Designing a nanobody against an anti-sigma factor antagonist

The surface this nanobody covers is made mostly of helices, with a few loop residues alongside. It belongs to an anti-sigma factor antagonist from Eubacteriales, and it mixes nonpolar side chains with acidic and basic ones.

Target sequence: MAVAYTTHNRMLTVALSGDIDHHRVKGLVQDLEREIDEVLPRQLIVDCAGITFMDSSGIAVLLRLWQRMEELAGTIQVTGLPDQPARVLRAAGLQRLIPLT

Starting nanobody: EVQLVESGGGVVQPGGSLRLSCAASGFTVSKQMMHWVRQAPGKGPEWVSSITDREGIELYADSVKGRFTISRDNSKNTLYLQMNSLRPEDTALYYCARTGPFGSSDSDGNFLFDYSSQGTLVTVSS

Co-folded model of the target and the binder:
């Protein structure tokens, strides 16, 4: 599982790749928290094009990010969803909180 | 001091119902995103349901959608999970949790939530 960051002014793009499951979520969250606290973005884009598998841990991660962006009075969106992660997130109803494009 | 105290677990037969309660103190449940999480024996934690802080939007795992209902009673500062049509695969330790401030994790490895309850066991068997 890998994470890449791109920052442009107050826009932070996070590219996720590999498997997201309960074994890997702790490291992912720690990296995300550090980068978001450093950047303080007004817009967070989570690029999921490289994700190969997602279980319910991915929902918890995105909900935590959604709550943080609400606290920063900013926005969050998810892009590039492959079929399997898209099914997981849409089945949970996450599109009601976070735009999934 | 933030505390979450859950109750309502027990043993039921398949098809039965239970209502879990999670009483909160030290914060207002309607001002935080709240969650139910379960952990079956020998498995990792599984997110079950969430309710958002402002509009009360309810989210459910596909495995429980249509059978479980998350709710809150703001006058009692309490979160609920109504579980209907229970199946043996619903057997797990259930706990409630809140989304904490960003960067907050405890030493117990609960890094996604800053506070969670100890858990109440739900066993679904004949």
């Amino acid at each position: 599982m890998a994470v890449a960051y791109t920052t442009h002014n107050r826009m932070l793009t996070v590219a996720l790749s590999g498997d997201i499951d309960h074994h890997r979520v702790k490291g992912l969250v720690q990296d995300l928290e550090r980068e978001i606290d450093e950047v303080l973005p007004r817009q967070l884009i989570v690029d999921c094009a490289g994700i190969t598998f997602m279980d319910s841990s991915g929902i918890a991660v995105l909900l935590r990010l959604w709550q943080r962006m609400e606290e920063l009075a900013g926005t969050i969106q998810v892009t590039g969803l492959p079929d399997q992660p898209a099914r997981v997130l849409r089945a949970a109803g996450l599109q009601r909180l976070i735009p999934l494009t | 001091e933030v505390q979450l105290v859950e109750s309502g677990g027990g043993v039921v037969q398949p098809g039965g119902s239970l209502r879990l309660s999670c009483a909160a103190s030290g914060f207002t449940v309607s001002k935080q995103m709240m969650h139910w999480v379960r952990q079956a024996p020998g498995k990792g934690p599984e997110w079950v349901s969430s309710i958002t802080d402002r509009e009360g939007i309810e989210l459910y795992a596909d495995s429980v959608k249509g059978r479980f209902t998350i709710s809150r009673d703001n006058s009692k500062n309490t979160l609920y999970l109504q579980m209907n049509s229970l199946r043996p695969e619903d057997t797990a330790l259930y706990y409630c949790a809140r989304t904490g401030p960003f960067g907050s994790s405890d030493s117990d490895g609960n890094f996604l939530f800053d506070y969670s309850s100890q858990g109440t066991l739900v066993t679904v068997s004949s």

Residues are numbered sequentially along each chain, without an antibody numbering scheme. All the structures and outcomes here are computed rather than measured. Each step makes one substitution in the nanobody and compares the result with the best design so far.

Q: How does F102D affect the predicted thermodynamic favourability of binding?

A: It goes down sharply. The binder's Phe102, in the third antigen-binding loop (CDR3), lies against the target's Glu33, Ile36, Asp37, Arg64 and Arg68. With aspartate there, the nanobody cannot be placed reliably on the target. A likely cause is the negative charge arriving beside Glu33 and Asp37. The starting design stays.

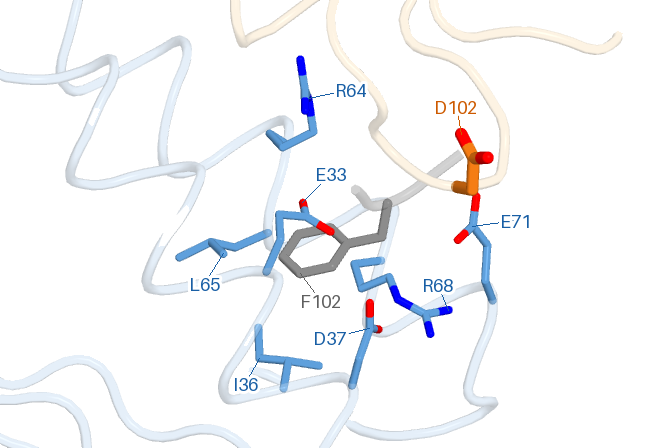
F102D near the target's Glu33, Asp37 and Arg68, with the old side chain in gray, the new one in orange and target residues in blue. Each close-up shows one of several predicted models, with close polar atoms joined by dashes; the text goes by what most predictions agree on, which may be fewer bonds.

Q: Can you tell me whether F111E improves or worsens predicted binding?

A: Neither; it looks neutral. Phe111, also in CDR3, meets the target's Lys26 and Val29. Glutamate keeps both and reaches Gln30, while the binder's Ile57 and Leu112 lose touch with the target's Arg96 and Val29, respectively. An aromatic ring seems optional here, but with nothing gained overall, Phe111 remains.

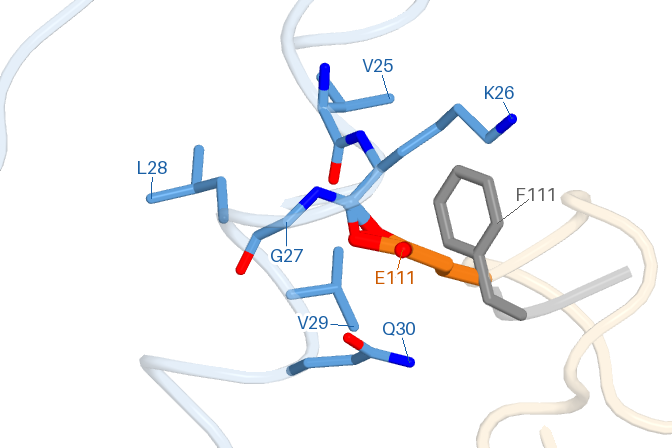
F111E beside the target's Lys26, Val29 and Gln30.

Q: Is predicted binding better after F111D, or not?

A: Not better; essentially unchanged. The shorter aspartate only grazes the target's Lys26 and Arg64. Giving up the ring's packing costs so little that this side chain probably contributes little in the starting design, which is kept.

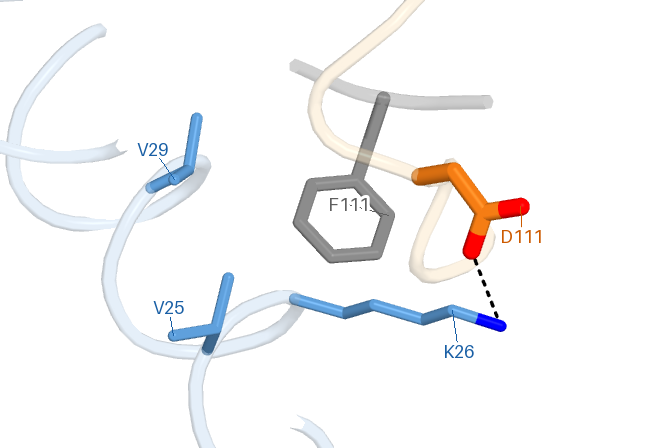
F111D with the target's Val25, Lys26 and Val29.

Q: How is the computed favourability of binding affected by F102A?

A: It is about the same. Alanine makes only faint contact with the target's Asp37 and Arg68. The backbone hydrogen bond from binder Gly103 to target Glu33 goes, as does the contact between binder Ile57 and target Arg96. Since removing the ring is tolerated, the trouble with aspartate probably comes from its charge. Alanine is not carried forward.

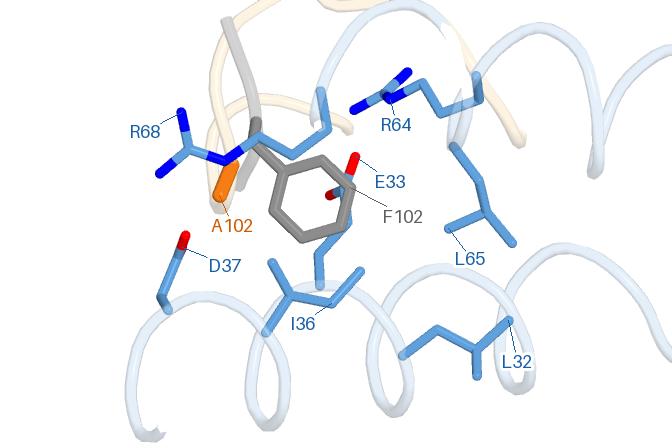
F102A among the target's Glu33, Ile36, Asp37 and Arg68.

Q: Does L59Q improve or worsen modelled binding to the target?

A: It worsens it greatly. The binder's Leu59, on the strand after CDR2, rests against the target's Leu63 and Gly93. The glutamine variant has no dependable bound arrangement, so its contacts cannot be read. A polar amide plausibly suits this nonpolar patch poorly, and leucine stays.

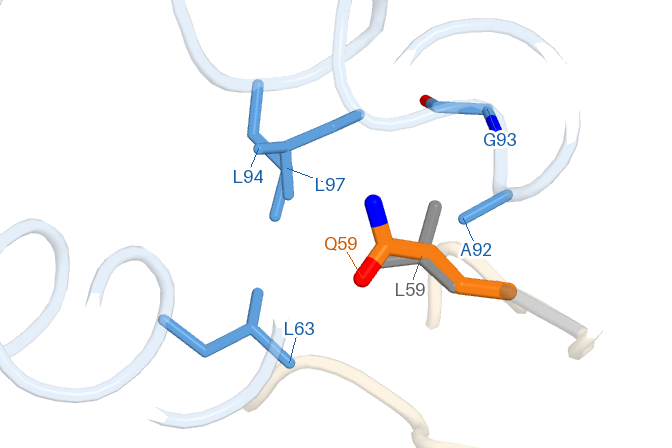
L59Q, with the variant laid onto the earlier design's pose, near the target's Leu63, Gly93 and Leu97.

Q: Is binding expected to be better after G109S, or not?

A: Better, yes, and by a large margin. Neither glycine nor serine at this CDR3 position touches the target consistently, but elsewhere binder Ser105 gains a hydrogen bond to target Glu33, and binder Phe113 settles against target Ala60. Serine allows fewer backbone conformations than glycine, so it may steady the loop in a useful shape. This variant becomes the best design so far.

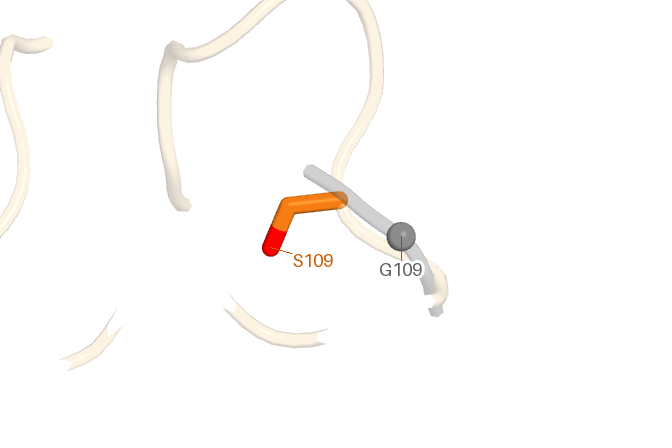
G109S, with no target residue close enough to be drawn.

Q: With Ser109 in place, how does F102D affect the predicted favourability of binding?

A: It drops steeply again. Phe102 now contacts the target's Glu33, Ile36, Asp37, Leu65 and Arg68, whereas aspartate holds no lasting contact. The hydrogen bonds from binder Gly103 and Ser105 to target Glu33 also vanish, consistent with repulsion pushing this part of the loop away. The substitution is dropped.

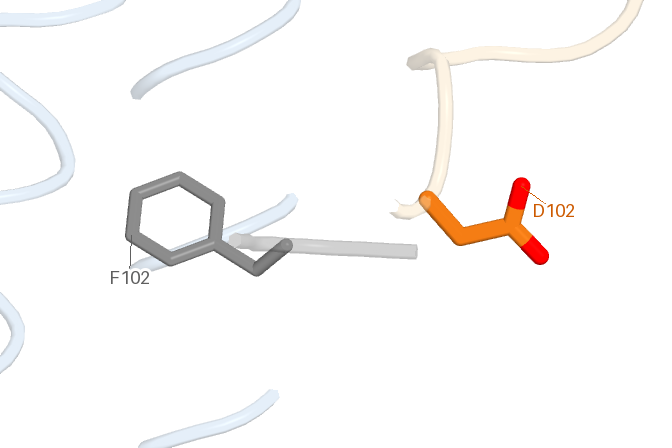
F102D, with the old binder laid onto the new pose and no target residue near enough to be drawn.

Q: Can you tell me whether S107D improves or worsens computed binding?

A: Neither; it looks neutral. Serine and aspartate at this CDR3 position both just brush the target's Lys26. An acid near a lysine could form a salt bridge, but none appears, and Ser107 is retained.

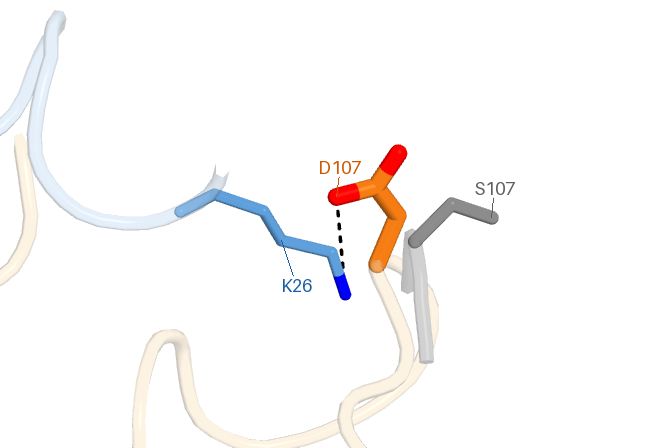
S107D next to the target's Lys26.

Q: Is modelled binding better after H35W, or not?

A: No, it is much worse. The binder's His35, just after CDR1, lightly touches the target's Leu63, while tryptophan presses on both Ala60 and Leu63. Contacts shift elsewhere: binder Phe111 gains target Val25 and Lys26, Phe102 trades target Leu65 for Arg64, Ile57 loses target Arg96, and Leu112 loses target Val61. The bulky ring may disturb the surrounding fit, so histidine stays.

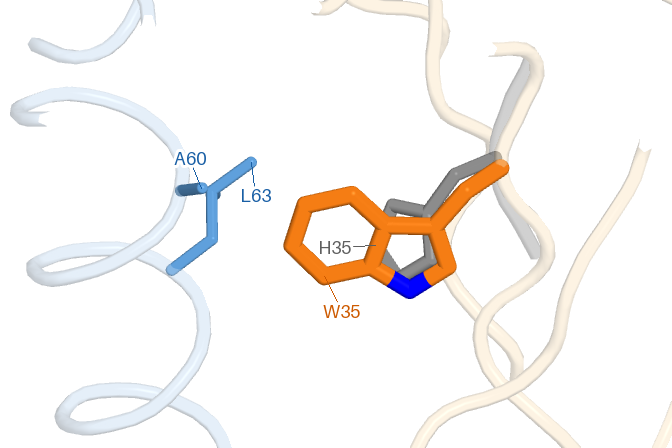
H35W facing the target's Ala60 and Leu63.

Q: What does I57Y do to the predicted thermodynamic favourability of binding?

A: It goes down a long way. At this CDR2 position, both side chains lie against the target's Arg96 and Leu97. Binder Arg54 gains target Trp66 and binder Phe111 gains target Val25, while binder Phe113 leaves target Ala60. These modest shifts do not explain so large a loss. Ile57 is kept.

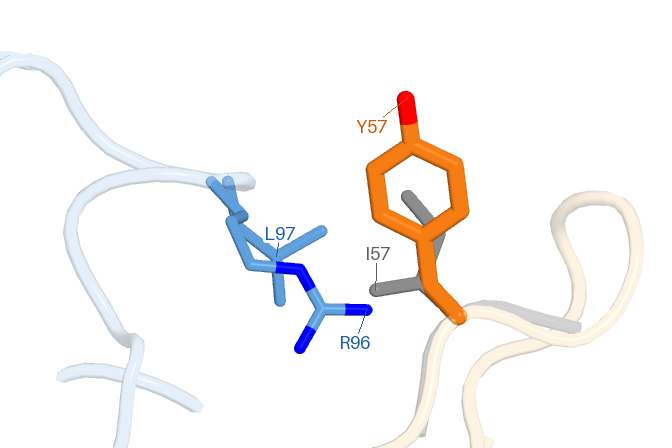
I57Y alongside the target's Arg96 and Leu97.

Q: Is L59S expected to improve or worsen binding?

A: To worsen it, severely. In the best design so far, Leu59 sits against the target's Gly93 and Leu97, and with serine the prediction finds no convincing placement for the nanobody. Polar replacements of different sizes have now fared alike, suggesting that this spot needs a hydrophobic side chain. Leucine remains.

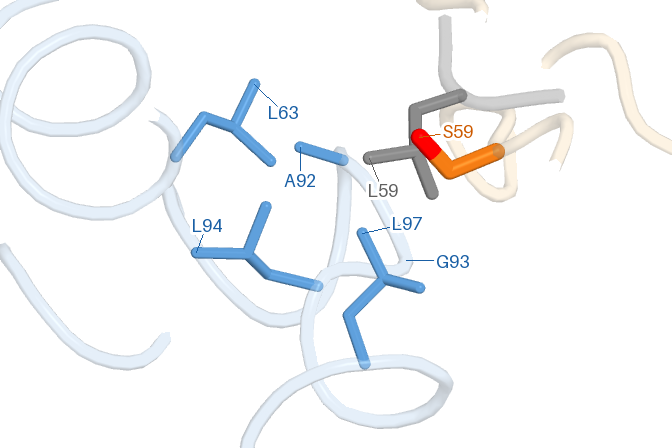
L59S with the target's Leu63, Gly93 and Leu97.

Q: Is predicted binding better after R54Q, or not?

A: No, it is worse. Arg54, in the binder's CDR2, forms a salt bridge with the target's Glu70. The shorter, uncharged glutamine has no regular partner, and a backbone hydrogen bond from binder Trp47 to target Ser56 also disappears. Losing the charge pair is the simplest explanation, and arginine stays.

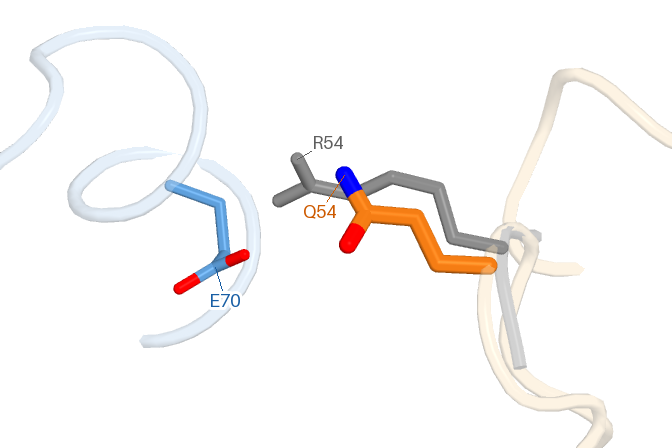
R54Q opposite the target's Glu70.

Q: How is the modelled favourability of binding affected by G100Y?

A: It goes down. Gly100, early in CDR3, only skims the target's Arg64. Tyr100 makes a backbone hydrogen bond to that arginine, and binder Phe102 gains contact with it too, but the bond from binder Trp47 to target Ser56 is lost. The loop may need glycine's small size or flexibility here, and Gly100 is retained.

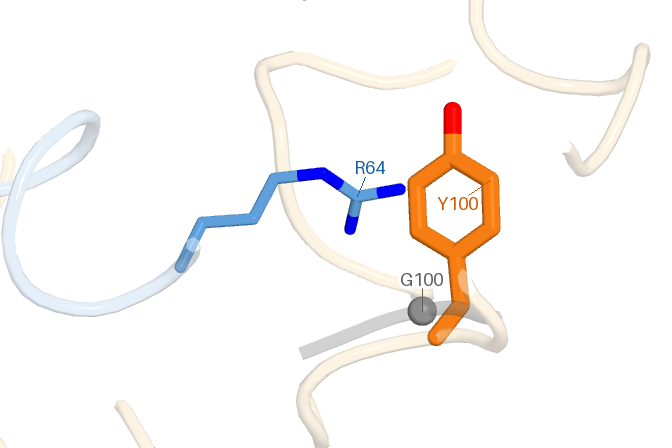
G100Y beside the target's Arg64.

Q: Can you tell me whether M33L improves or worsens predicted binding?

A: Neither; it comes out about level. The binder's Met33, in CDR1, rests on the target's Leu63 and Trp66. Leucine keeps both and adds Gln67, while binder Ser105 gains a backbone hydrogen bond to target Gln30 and binder Phe111 reaches target Val25. One medium-sized nonpolar residue apparently serves as well as the other. Methionine stays.

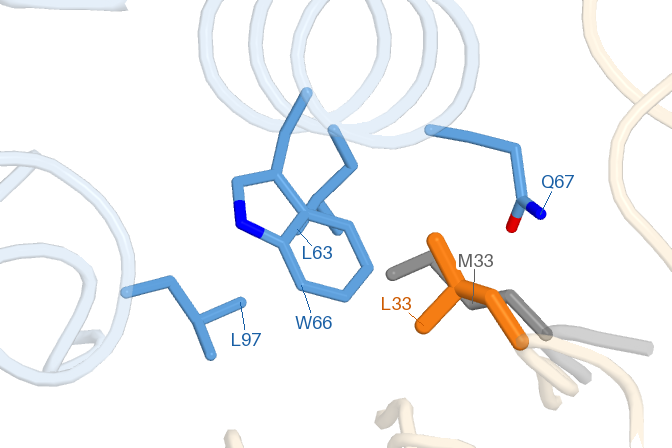
M33L against the target's Leu63, Trp66 and Gln67.

Q: Is computed binding better after E58W, or not?

A: No, it gets worse. The binder's Glu58, at the edge of CDR2, makes a backbone hydrogen bond to the target's Arg96, which tryptophan preserves. Nearby, binder Gly56 also bonds to Arg96, binder Arg54 replaces Thr52 against target Trp66, and binder Leu59 moves from target Leu97 to Leu94. This reshuffling may be the cost, though the contacts give no clear cause. Glu58 is kept.

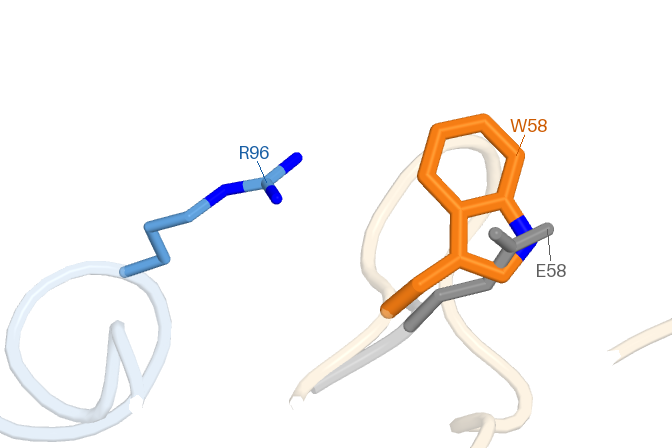
E58W near the target's Arg96.

Q: How does T99W affect the predicted thermodynamic favourability of binding?

A: It is largely unaffected. Thr99, near the start of CDR3, contacts the target's Arg64 and Gln67, whereas tryptophan meets Leu63 and Arg64. Binder Phe102 swaps target Leu65 for Arg64, and binder Leu112 loses both target Val61 and its backbone hydrogen bond to Arg64. Gains and losses may cancel, and threonine remains.

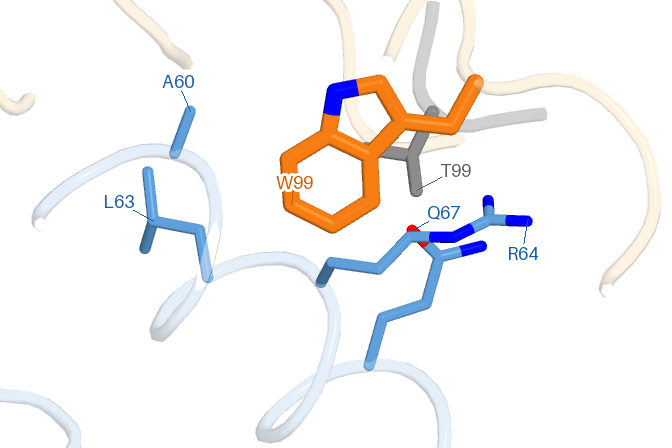
T99W among the target's Ala60, Leu63, Arg64 and Gln67.

Q: Does D114Y improve or worsen modelled binding?

A: Neither; it looks neutral. Asp114, late in CDR3, has only a glancing contact with the target's Arg64, and tyrosine has none that persists. Binder Phe102 picks up Arg64, while binder Thr52 loses target Trp66. The position seems to matter little in this design, so it is left alone.

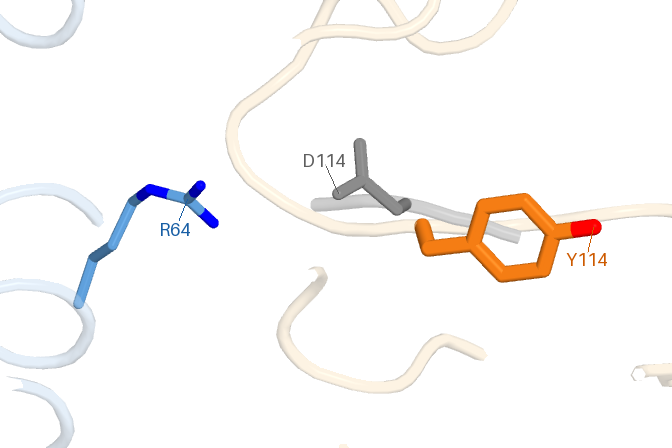
D114Y with the target's Arg64.

Q: Is predicted binding better after L112V, or not?

A: Better, yes. Leu112, in CDR3, nestles against the target's Val25, Val29, Ala60 and Val61 and makes a backbone hydrogen bond to Arg64. Valine keeps all but Val61. Binder Phe111 gains target Val25, although Phe102 loses target Leu65 and Gly103 loses its bond to target Glu33. The contacts alone do not explain the gain; perhaps the compact, branched valine fits this nonpolar patch with less strain. L112V joins G109S in the best design so far.

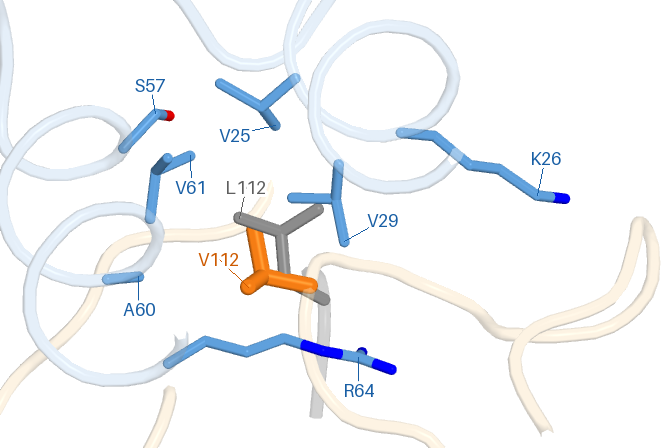
L112V amid the target's Val25, Val29, Ala60, Val61 and Arg64.

Q: How is the computed favourability of binding affected by F102L?

A: It goes up. Phe102 touches the target's Glu33, Ile36, Asp37 and Arg68, and leucine keeps just Asp37 and Arg68. Meanwhile, binder Gly100 gains a backbone hydrogen bond to Arg68, and binder Met33 reaches target Gln67. Leucine may let the loop settle better than the ring does, while offering more packing than alanine and avoiding aspartate's charge. It is carried forward.

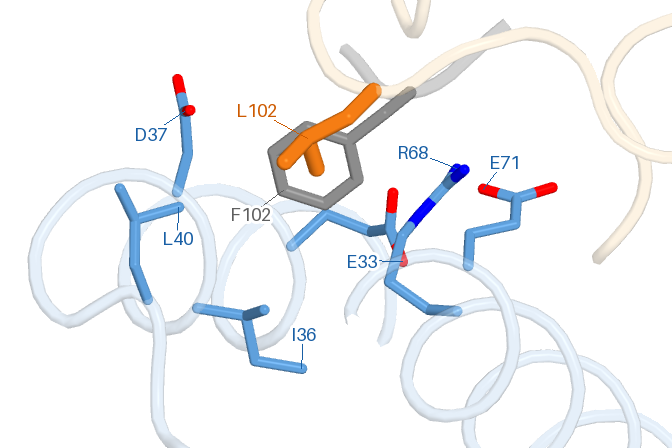
F102L near the target's Glu33, Ile36, Asp37 and Arg68.

The best design overall combines G109S, L112V and F102L. It is predicted to bind far better than the starting nanobody, and its interface is modelled with confidence.

Final nanobody: EVQLVESGGGVVQPGGSLRLSCAASGFTVSKQMMHWVRQAPGKGPEWVSSITDREGIELYADSVKGRFTISRDNSKNTLYLQMNSLRPEDTALYYCARTGPLGSSDSDSNFVFDYSSQGTLVTVSS

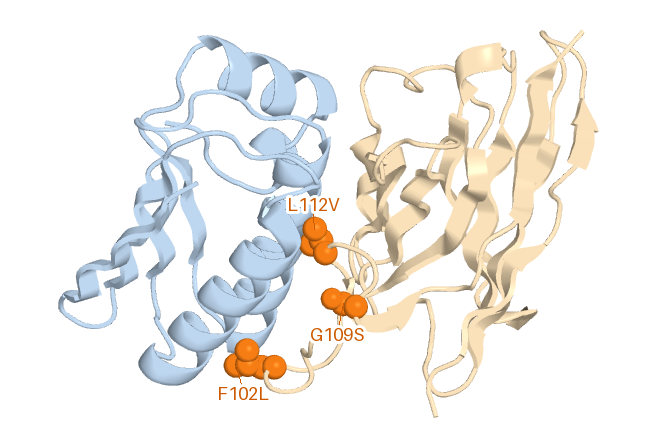
The whole final complex, with the target in pale blue, the binder in pale orange and the side chains changed by G109S, L112V and F102L as orange spheres.

So what does this target want from a binder? The predictions favour nonpolar cover over its Leu63, Trp66, Gly93 and Leu97, supplied by binder residues including Met33, Trp47, Ile57 and Leu59. Position 59 appears to need a hydrophobic side chain, while position 33 accepts methionine or leucine. They also favour the binder's positively charged Arg54 opposite the target's Glu70.

In CDR3, the predictions favour moderately sized nonpolar residues: valine at 112 against the target's Val25, Val29 and Ala60, and leucine at 102 beside its Asp37 and Arg68. Serine is preferred to glycine at 109, where the final model shows a backbone hydrogen bond to the target's Lys26. Binder positions 99, 107, 111 and 114 tolerate the substitutions tried without benefiting.

The binder changes to avoid, on these predictions, are aspartate at 102, polar residues at 59, loss of the charge at 54, and large aromatic replacements at 35, 57, 58 and 100. Several of those aromatics add contacts and still fare worse, which suggests that a comfortable fit matters more to this surface than extra bulk.